Side chains at the interface of a minibinder and Chemical-damaging agent resistance protein C

Our target is Chemical-damaging agent resistance protein C, or possibly one domain of it. The site is made mostly of loops, with one face of a helix and a little strand, and it mixes hydrophobic side chains with polar and charged ones.

Here is the target sequence: MSINLSKGERINLSKEAPSLKNAGIGLGWDINVTDTGSAFDLDASIFMLGANGKIPNEKYFVFYNNSQSPDGSVKHEGDSRTGEGIGDDETIQVDLSKVDASVQEIVFVVTIHEAEQRKQNFGQVRNSFIRIYDNTTEKQIAKYELDEDASAETAIEFGKLYRKDGEWRFQAVGAGYKSGLQSFVDQYAA

And here is the starting design, a helical minibinder of 66 residues: SRPALFMLLIEIMERVRKNEITREEAIRELDEFFVESGDDTPEFVSSYTAVRDIVLEAFRKKEAAQ

Every structure and outcome we discuss is computed, and nothing has been measured.

The binder's first helix lays Phe6, Met7 and Ile10 against a hydrophobic patch that includes the target's Phe61, Phe63, Leu181 and Val185. Its third helix runs beside the target loop carrying Asn57, Glu58 and Lys59. Each variant is made from the best design so far, the incumbent, and compared with it.

We begin in the binder's first helix with Leu9 to Phe. The leucine has no lasting contact with the target. The calculation favors this variant, and it becomes the incumbent. Phe9 rests against the target's Phe63, so the likely explanation is that the larger ring reaches a hydrophobic surface the leucine falls short of.

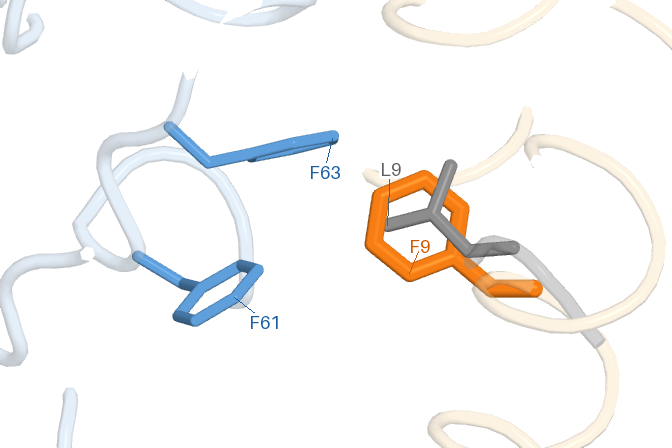
Binder Leu9 to Phe near target Phe61 and Phe63, with the old side chain in gray, the new one in orange and target residues in blue. Only one of the repeated predictions is pictured each time, with dashes for its possible hydrogen bonds; only those that persist from model to model count as bonds in the text.

One turn back, we try Phe6 to Leu. The binder's ring sits among the target's Phe47, Ile55, Glu58, Phe61, Val185 and Ala189. This variant scores far below the incumbent, so Phe6 stays. Of those neighbors, leucine keeps only Glu58 and Val185. It is hydrophobic too, but apparently too short to fill this pocket.

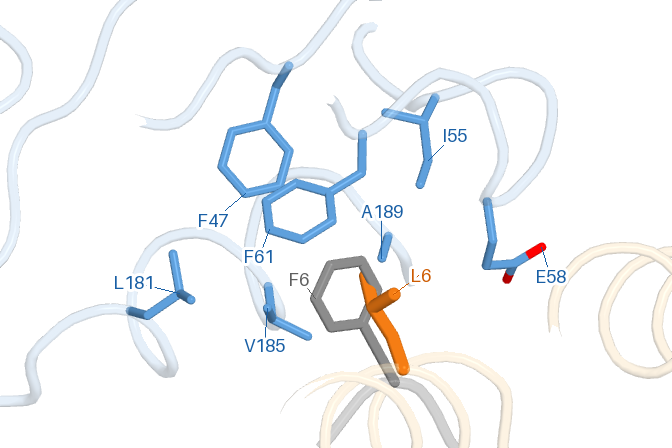
Binder Phe6 to Leu among target Phe47, Ile55, Glu58, Phe61 and Val185.

Now take two mutations together, Met7 to Trp and Phe9 back to Leu. The methionine lies against the target's Gln182 and Val185, and the phenylalanine against its Phe63. The pair is strongly disfavored by the calculation and is set aside. Trp7 adds contact with target Leu181 and a hydrogen bond to Gln182, while Leu9 loses Phe63 and only grazes Glu58. Losing the ring probably accounts for part of the drop, given our first variant, but the tryptophan is not tested alone.

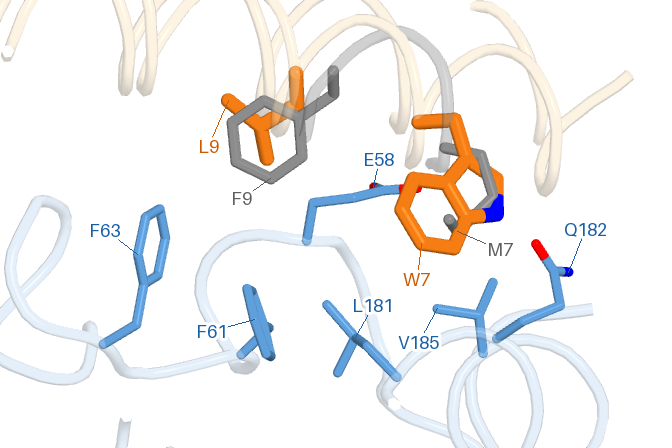
Binder Met7 to Trp and Phe9 to Leu, with target Glu58, Phe63, Leu181, Gln182 and Val185.

Farther along the first helix comes Met13 to Ser, where the methionine touches the target's Phe63 and Asn65. The result is expected to be a stronger binder, and we carry it forward. Serine keeps both neighbors, adds Tyr64 and hydrogen-bonds to Asn65. The binder's Glu14 also gains a backbone hydrogen bond with target Tyr64, although its Phe6 slips away from target Phe47 and Ile55. A small polar side chain may let this stretch of helix settle closer to the loop.

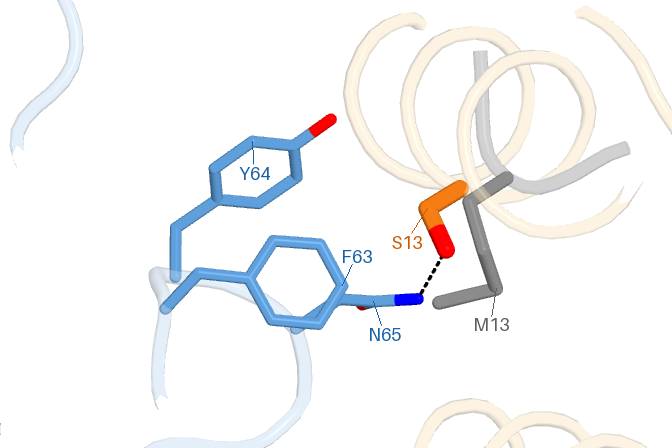
Binder Met13 to Ser beside target Phe63, Tyr64 and Asn65.

Near the binder's amino terminus, we have Arg2 to Asn. The arginine forms a salt bridge with target Glu58, and lies against Ala189 while hydrogen-bonding to its backbone. The variant scores level with the incumbent, which stays in place. Asn2 finds no regular partner, but the binder's Ser1 takes up contacts with both of those target residues, which may compensate.

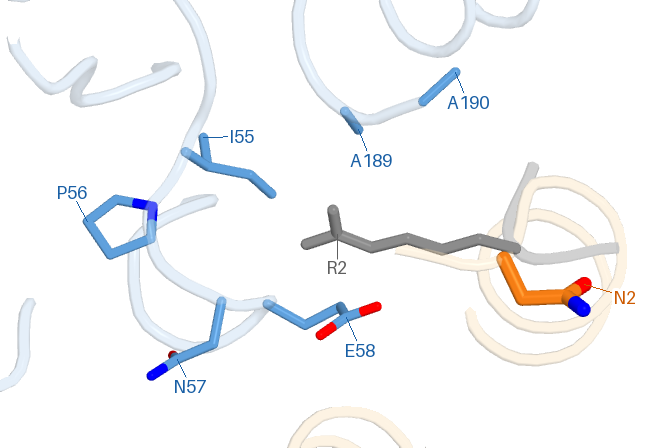
Binder Arg2 to Asn, with target Ile55, Glu58, Ala189 and Ala190.

Over on the third helix, Ser47 to Ala removes a hydroxyl that hydrogen-bonds to the target's Glu58. The calculation has no real preference, and we keep the serine. Alanine only brushes the glutamate, suggesting that this hydrogen bond adds little, perhaps because water can replace it.

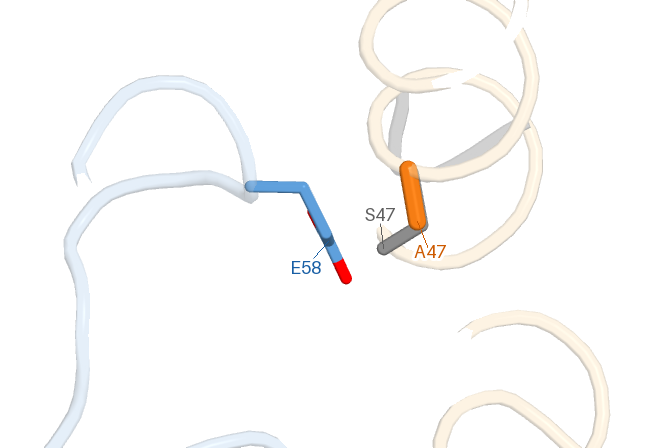
Binder Ser47 to Ala next to target Glu58.

Back on the first helix, consider Glu14 to Leu. The glutamate hydrogen-bonds to the target's Tyr64 and His113, and also sits near the like charge of its Asp43. This variant scores below the incumbent and is dropped. Leucine still touches His113 but makes none of those hydrogen bonds, and the binder's Ser13 loses contact with Tyr64. The polar interactions seem to be worth more than any relief from charge repulsion.

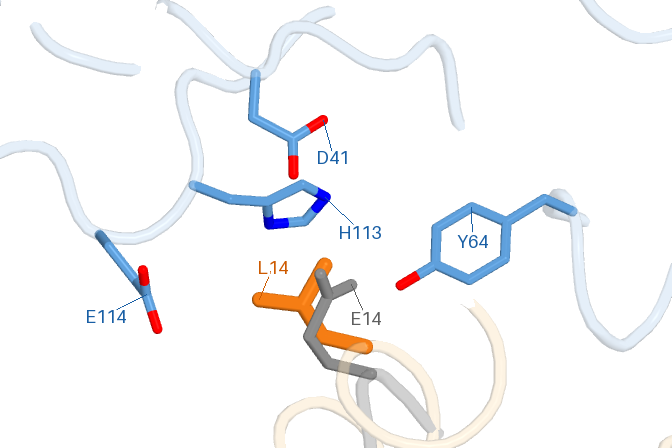
Binder Glu14 to Leu, with target Asp41, Tyr64, His113 and Glu114.

We return to the pocket with Phe6 to Met. In this incumbent, the ring touches the target's Glu58, Phe61, Val185 and Ala189. Predicted binding is about the same, and phenylalanine remains. Methionine keeps Phe61 and Val185 and trades the other two for Phe47 and Ile55. Its long, flexible chain can presumably reach where the branched leucine cannot.

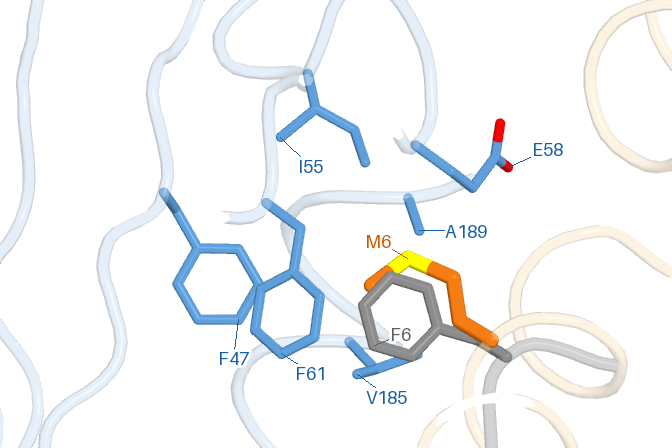
Binder Phe6 to Met among target Phe47, Ile55, Phe61 and Val185.

With Phe6 to Asn, we replace that same ring, and its same contacts, with a small amide. This one is expected to be a weaker binder, and we leave it behind. Asparagine hydrogen-bonds to target Glu58 and touches Val185, but loses Phe61 and Ala189. The new bond evidently does not repay the missing hydrophobic packing.

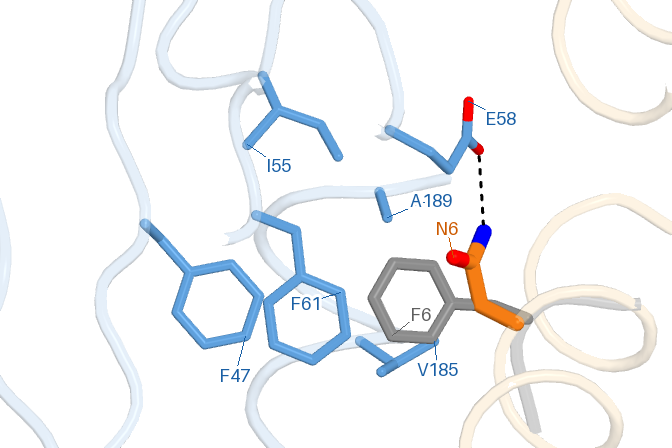
Binder Phe6 to Asn among target Glu58, Phe61, Val185 and Ala189.

Toward the far end of the first helix is Val16 to Gln. The valine only skims the target's Asn65. The two designs score about equally, so the incumbent holds. Glutamine is long enough to hydrogen-bond to Asn65, but the gain may be offset by the cost of taking both amides out of water.

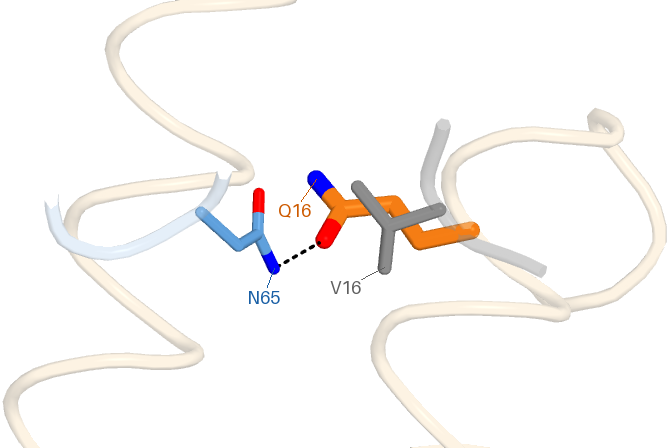
Binder Val16 to Gln beside target Asn65.

Val16 to Ile puts a slightly larger hydrophobic group at that glancing contact with target Asn65. The calculation is indifferent, and the mutation is not kept. Isoleucine hardly reaches the asparagine either, so its extra carbon seems to have little to do.

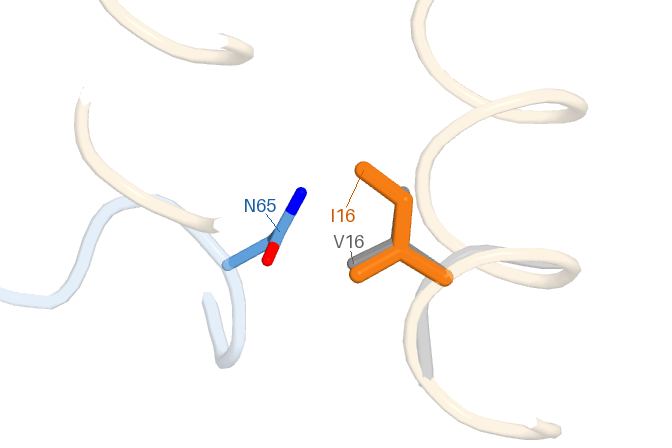
Binder Val16 to Ile beside target Asn65.

Next, Val16 to Gln comes with Val51 to Ala in the third helix. Val16 is at the fringe of target Asn65, while Val51 presses against Glu58. This variant scores above the incumbent and replaces it. Gln16 hydrogen-bonds to Asn65 as the binder's Ser13 gives up its own bond there, and Ala51 scarcely meets Glu58. The binder's Arg2 exchanges its salt bridge with Glu58 for hydrogen bonds to the target backbone at Ile55 and Ala190. Since glutamine alone makes no difference, the alanine appears to matter, either by itself or in combination. It may ease crowding around Glu58.

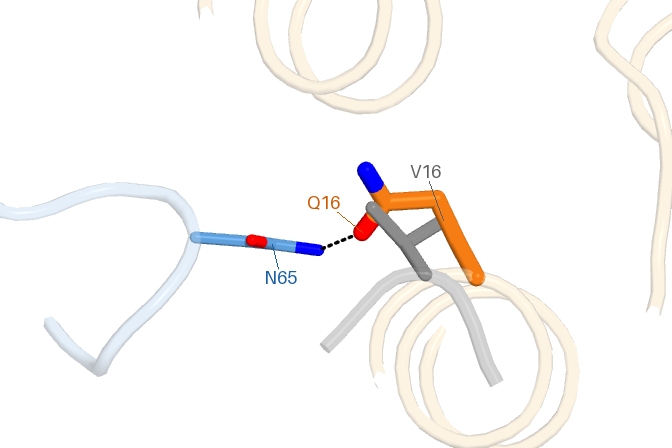
Binder Val16 to Gln, one mutation of the pair, with target Asn65.

On this background we try Phe6 to Lys. The ring now contacts the target's Ile55, Glu58, Phe61, Val185 and Ala189. The prediction is a much weaker binder, so phenylalanine stays. Lysine makes a salt bridge with Glu58 and a hydrogen bond to the backbone of Ala189, but loses Phe61, and the binder's Arg2 loses its bonds to the target backbone. Placing a charge in a largely hydrophobic pocket is probably costly. Notice that leucine, asparagine and lysine all lose target Phe61, whereas methionine keeps it.

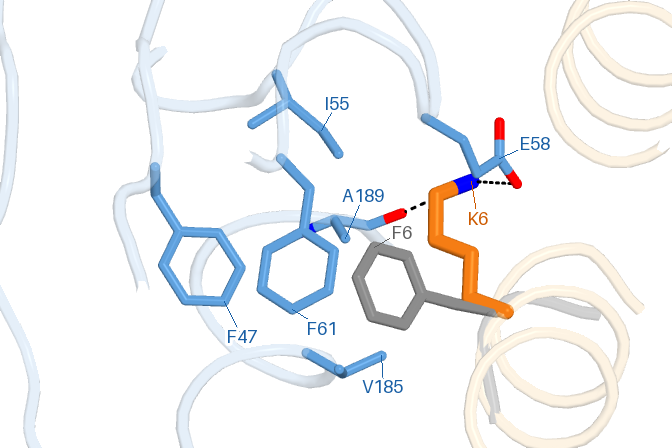
Binder Phe6 to Lys among target Ile55, Glu58, Phe61, Val185 and Ala189.

In the third helix, Ser46 to Ala changes a residue that hydrogen-bonds to the target's Asn57. It comes out even with the incumbent, which we retain. Alanine makes only a faint contact with Asn57, so this hydrogen bond looks dispensable, like the one from the neighboring serine.

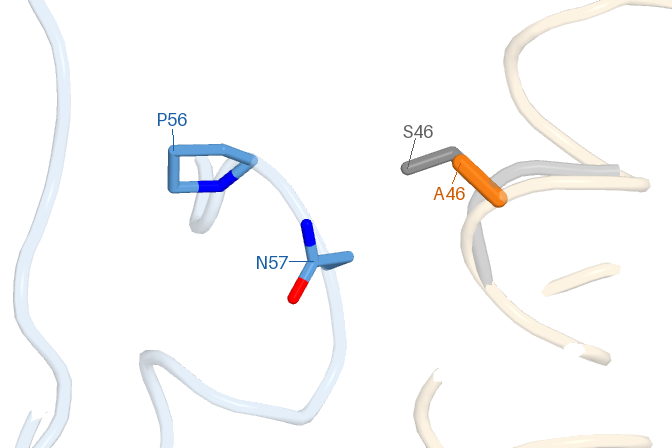
Binder Ser46 to Ala near target Pro56 and Asn57.

Tyr48 to Phe takes the hydroxyl off a third-helix residue that has no consistent contact with the target. It is neither favored nor disfavored, and tyrosine remains. The binder's Arg2 picks up contacts with target Pro56 and Ala189, but Phe48 itself stays out of the interface, which probably explains the tie.

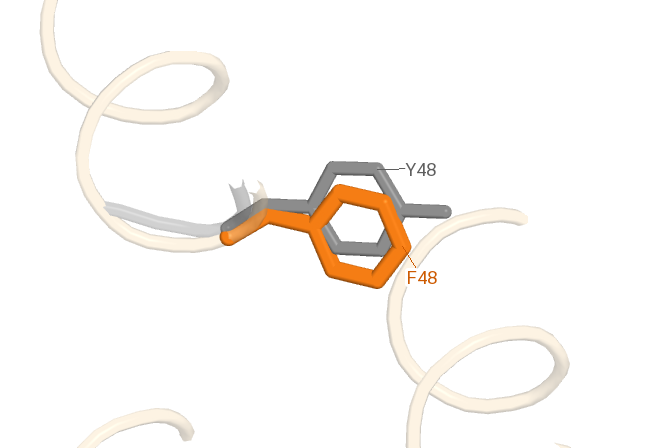
Binder Tyr48 to Phe, with no target residue near enough to be drawn.

Now for Arg17 to Gln in the first helix. The arginine lies against the target's Tyr64 and forms a salt bridge with its Asp43. Expected binding is essentially unchanged, and the incumbent stands. Glutamine keeps Tyr64 and loses the charge pair, which suggests that the salt bridge contributes little on balance.

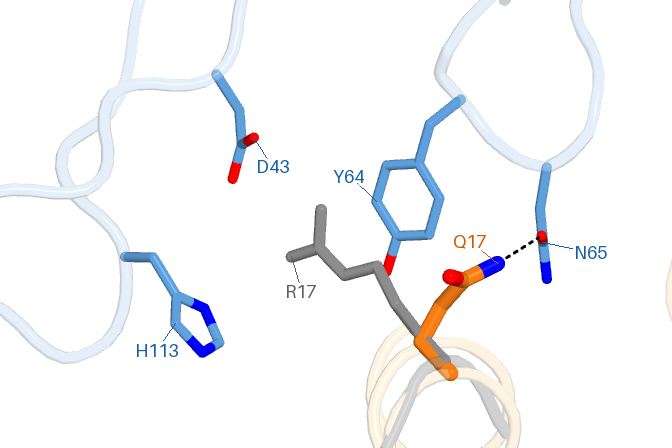
Binder Arg17 to Gln, with target Asp43, Tyr64, Asn65 and His113.

At the start of that helix, Pro3 to Ser replaces a residue resting on the target's Ala190. The variant scores on a par with the incumbent, so proline is kept. Serine still touches Ala190 and adds hydrogen bonds to target Gln182 and Asp186, while the binder's Arg2 loses its bond to Ala190. The new bonds may do little more than replace bonds to water.

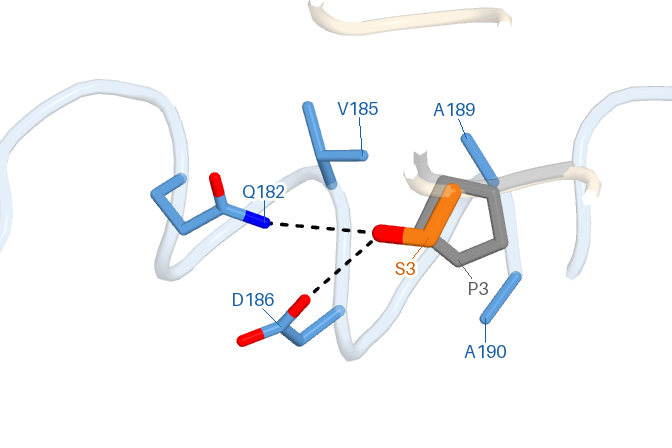
Binder Pro3 to Ser, with target Gln182, Asp186 and Ala190.

We also have Ser46 to Asn together with Tyr48 to Phe. The serine hydrogen-bonds to target Asn57, and the tyrosine has no stable target partner. The calculation rates the pair about the same as the incumbent, and neither mutation is adopted. Asn46 keeps the hydrogen bond and adds some packing against Asn57, while Phe48 stays clear of the target. This edge of the interface seems tolerant of modest changes.

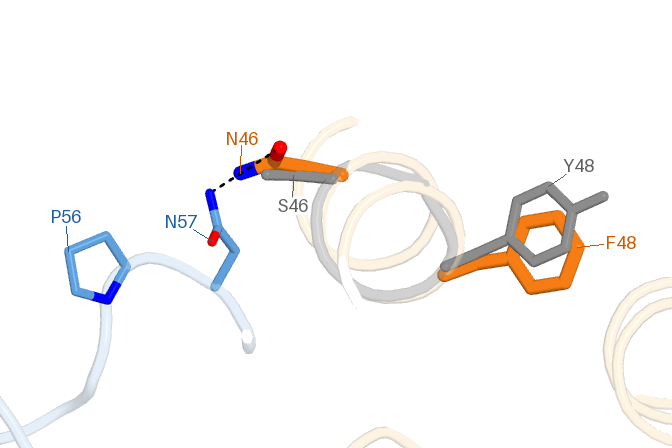
Binder Ser46 to Asn and Tyr48 to Phe, with target Pro56 and Asn57.

The best design overall therefore carries Leu9 to Phe, Met13 to Ser, Val16 to Gln and Val51 to Ala. It scores far above the start, and its interface is predicted with confidence.

Its sequence is: SRPALFMLFIEISERQRKNEITREEAIRELDEFFVESGDDTPEFVSSYTAARDIVLEAFRKKEAAQ

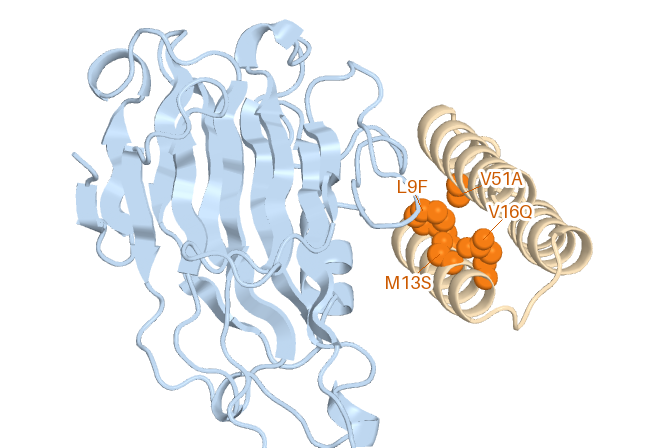
The whole final complex, with the target in pale blue, the binder in pale orange and the side chains that differ from the start as orange spheres.

So what does this target want from a binder? The predictions favor a hydrophobic face on the first helix. Binder position 6 needs a large nonpolar side chain that reaches target Phe61, with phenylalanine and methionine doing about equally well. At position 9, phenylalanine against target Phe63 is preferred to leucine. The binder's Met7 and Ile10 complete that face, though neither is varied alone.

Beside the target's Tyr64 and Asn65, the predictions favor a small serine over methionine at binder position 13, and a hydrogen-bonding glutamate over leucine at 14. Glutamine at 16 is favored only in company with a small alanine at 51, next to target Glu58. Binder positions 2, 3, 17, 46, 47 and 48 tolerate the substitutions tried, and an added hydrogen bond at the rim is not enough by itself to improve predicted binding.

What the predictions tell us to avoid is a short or charged side chain at binder position 6, tryptophan at 7 combined with loss of the ring at 9, and giving up the hydrogen bonds at 14.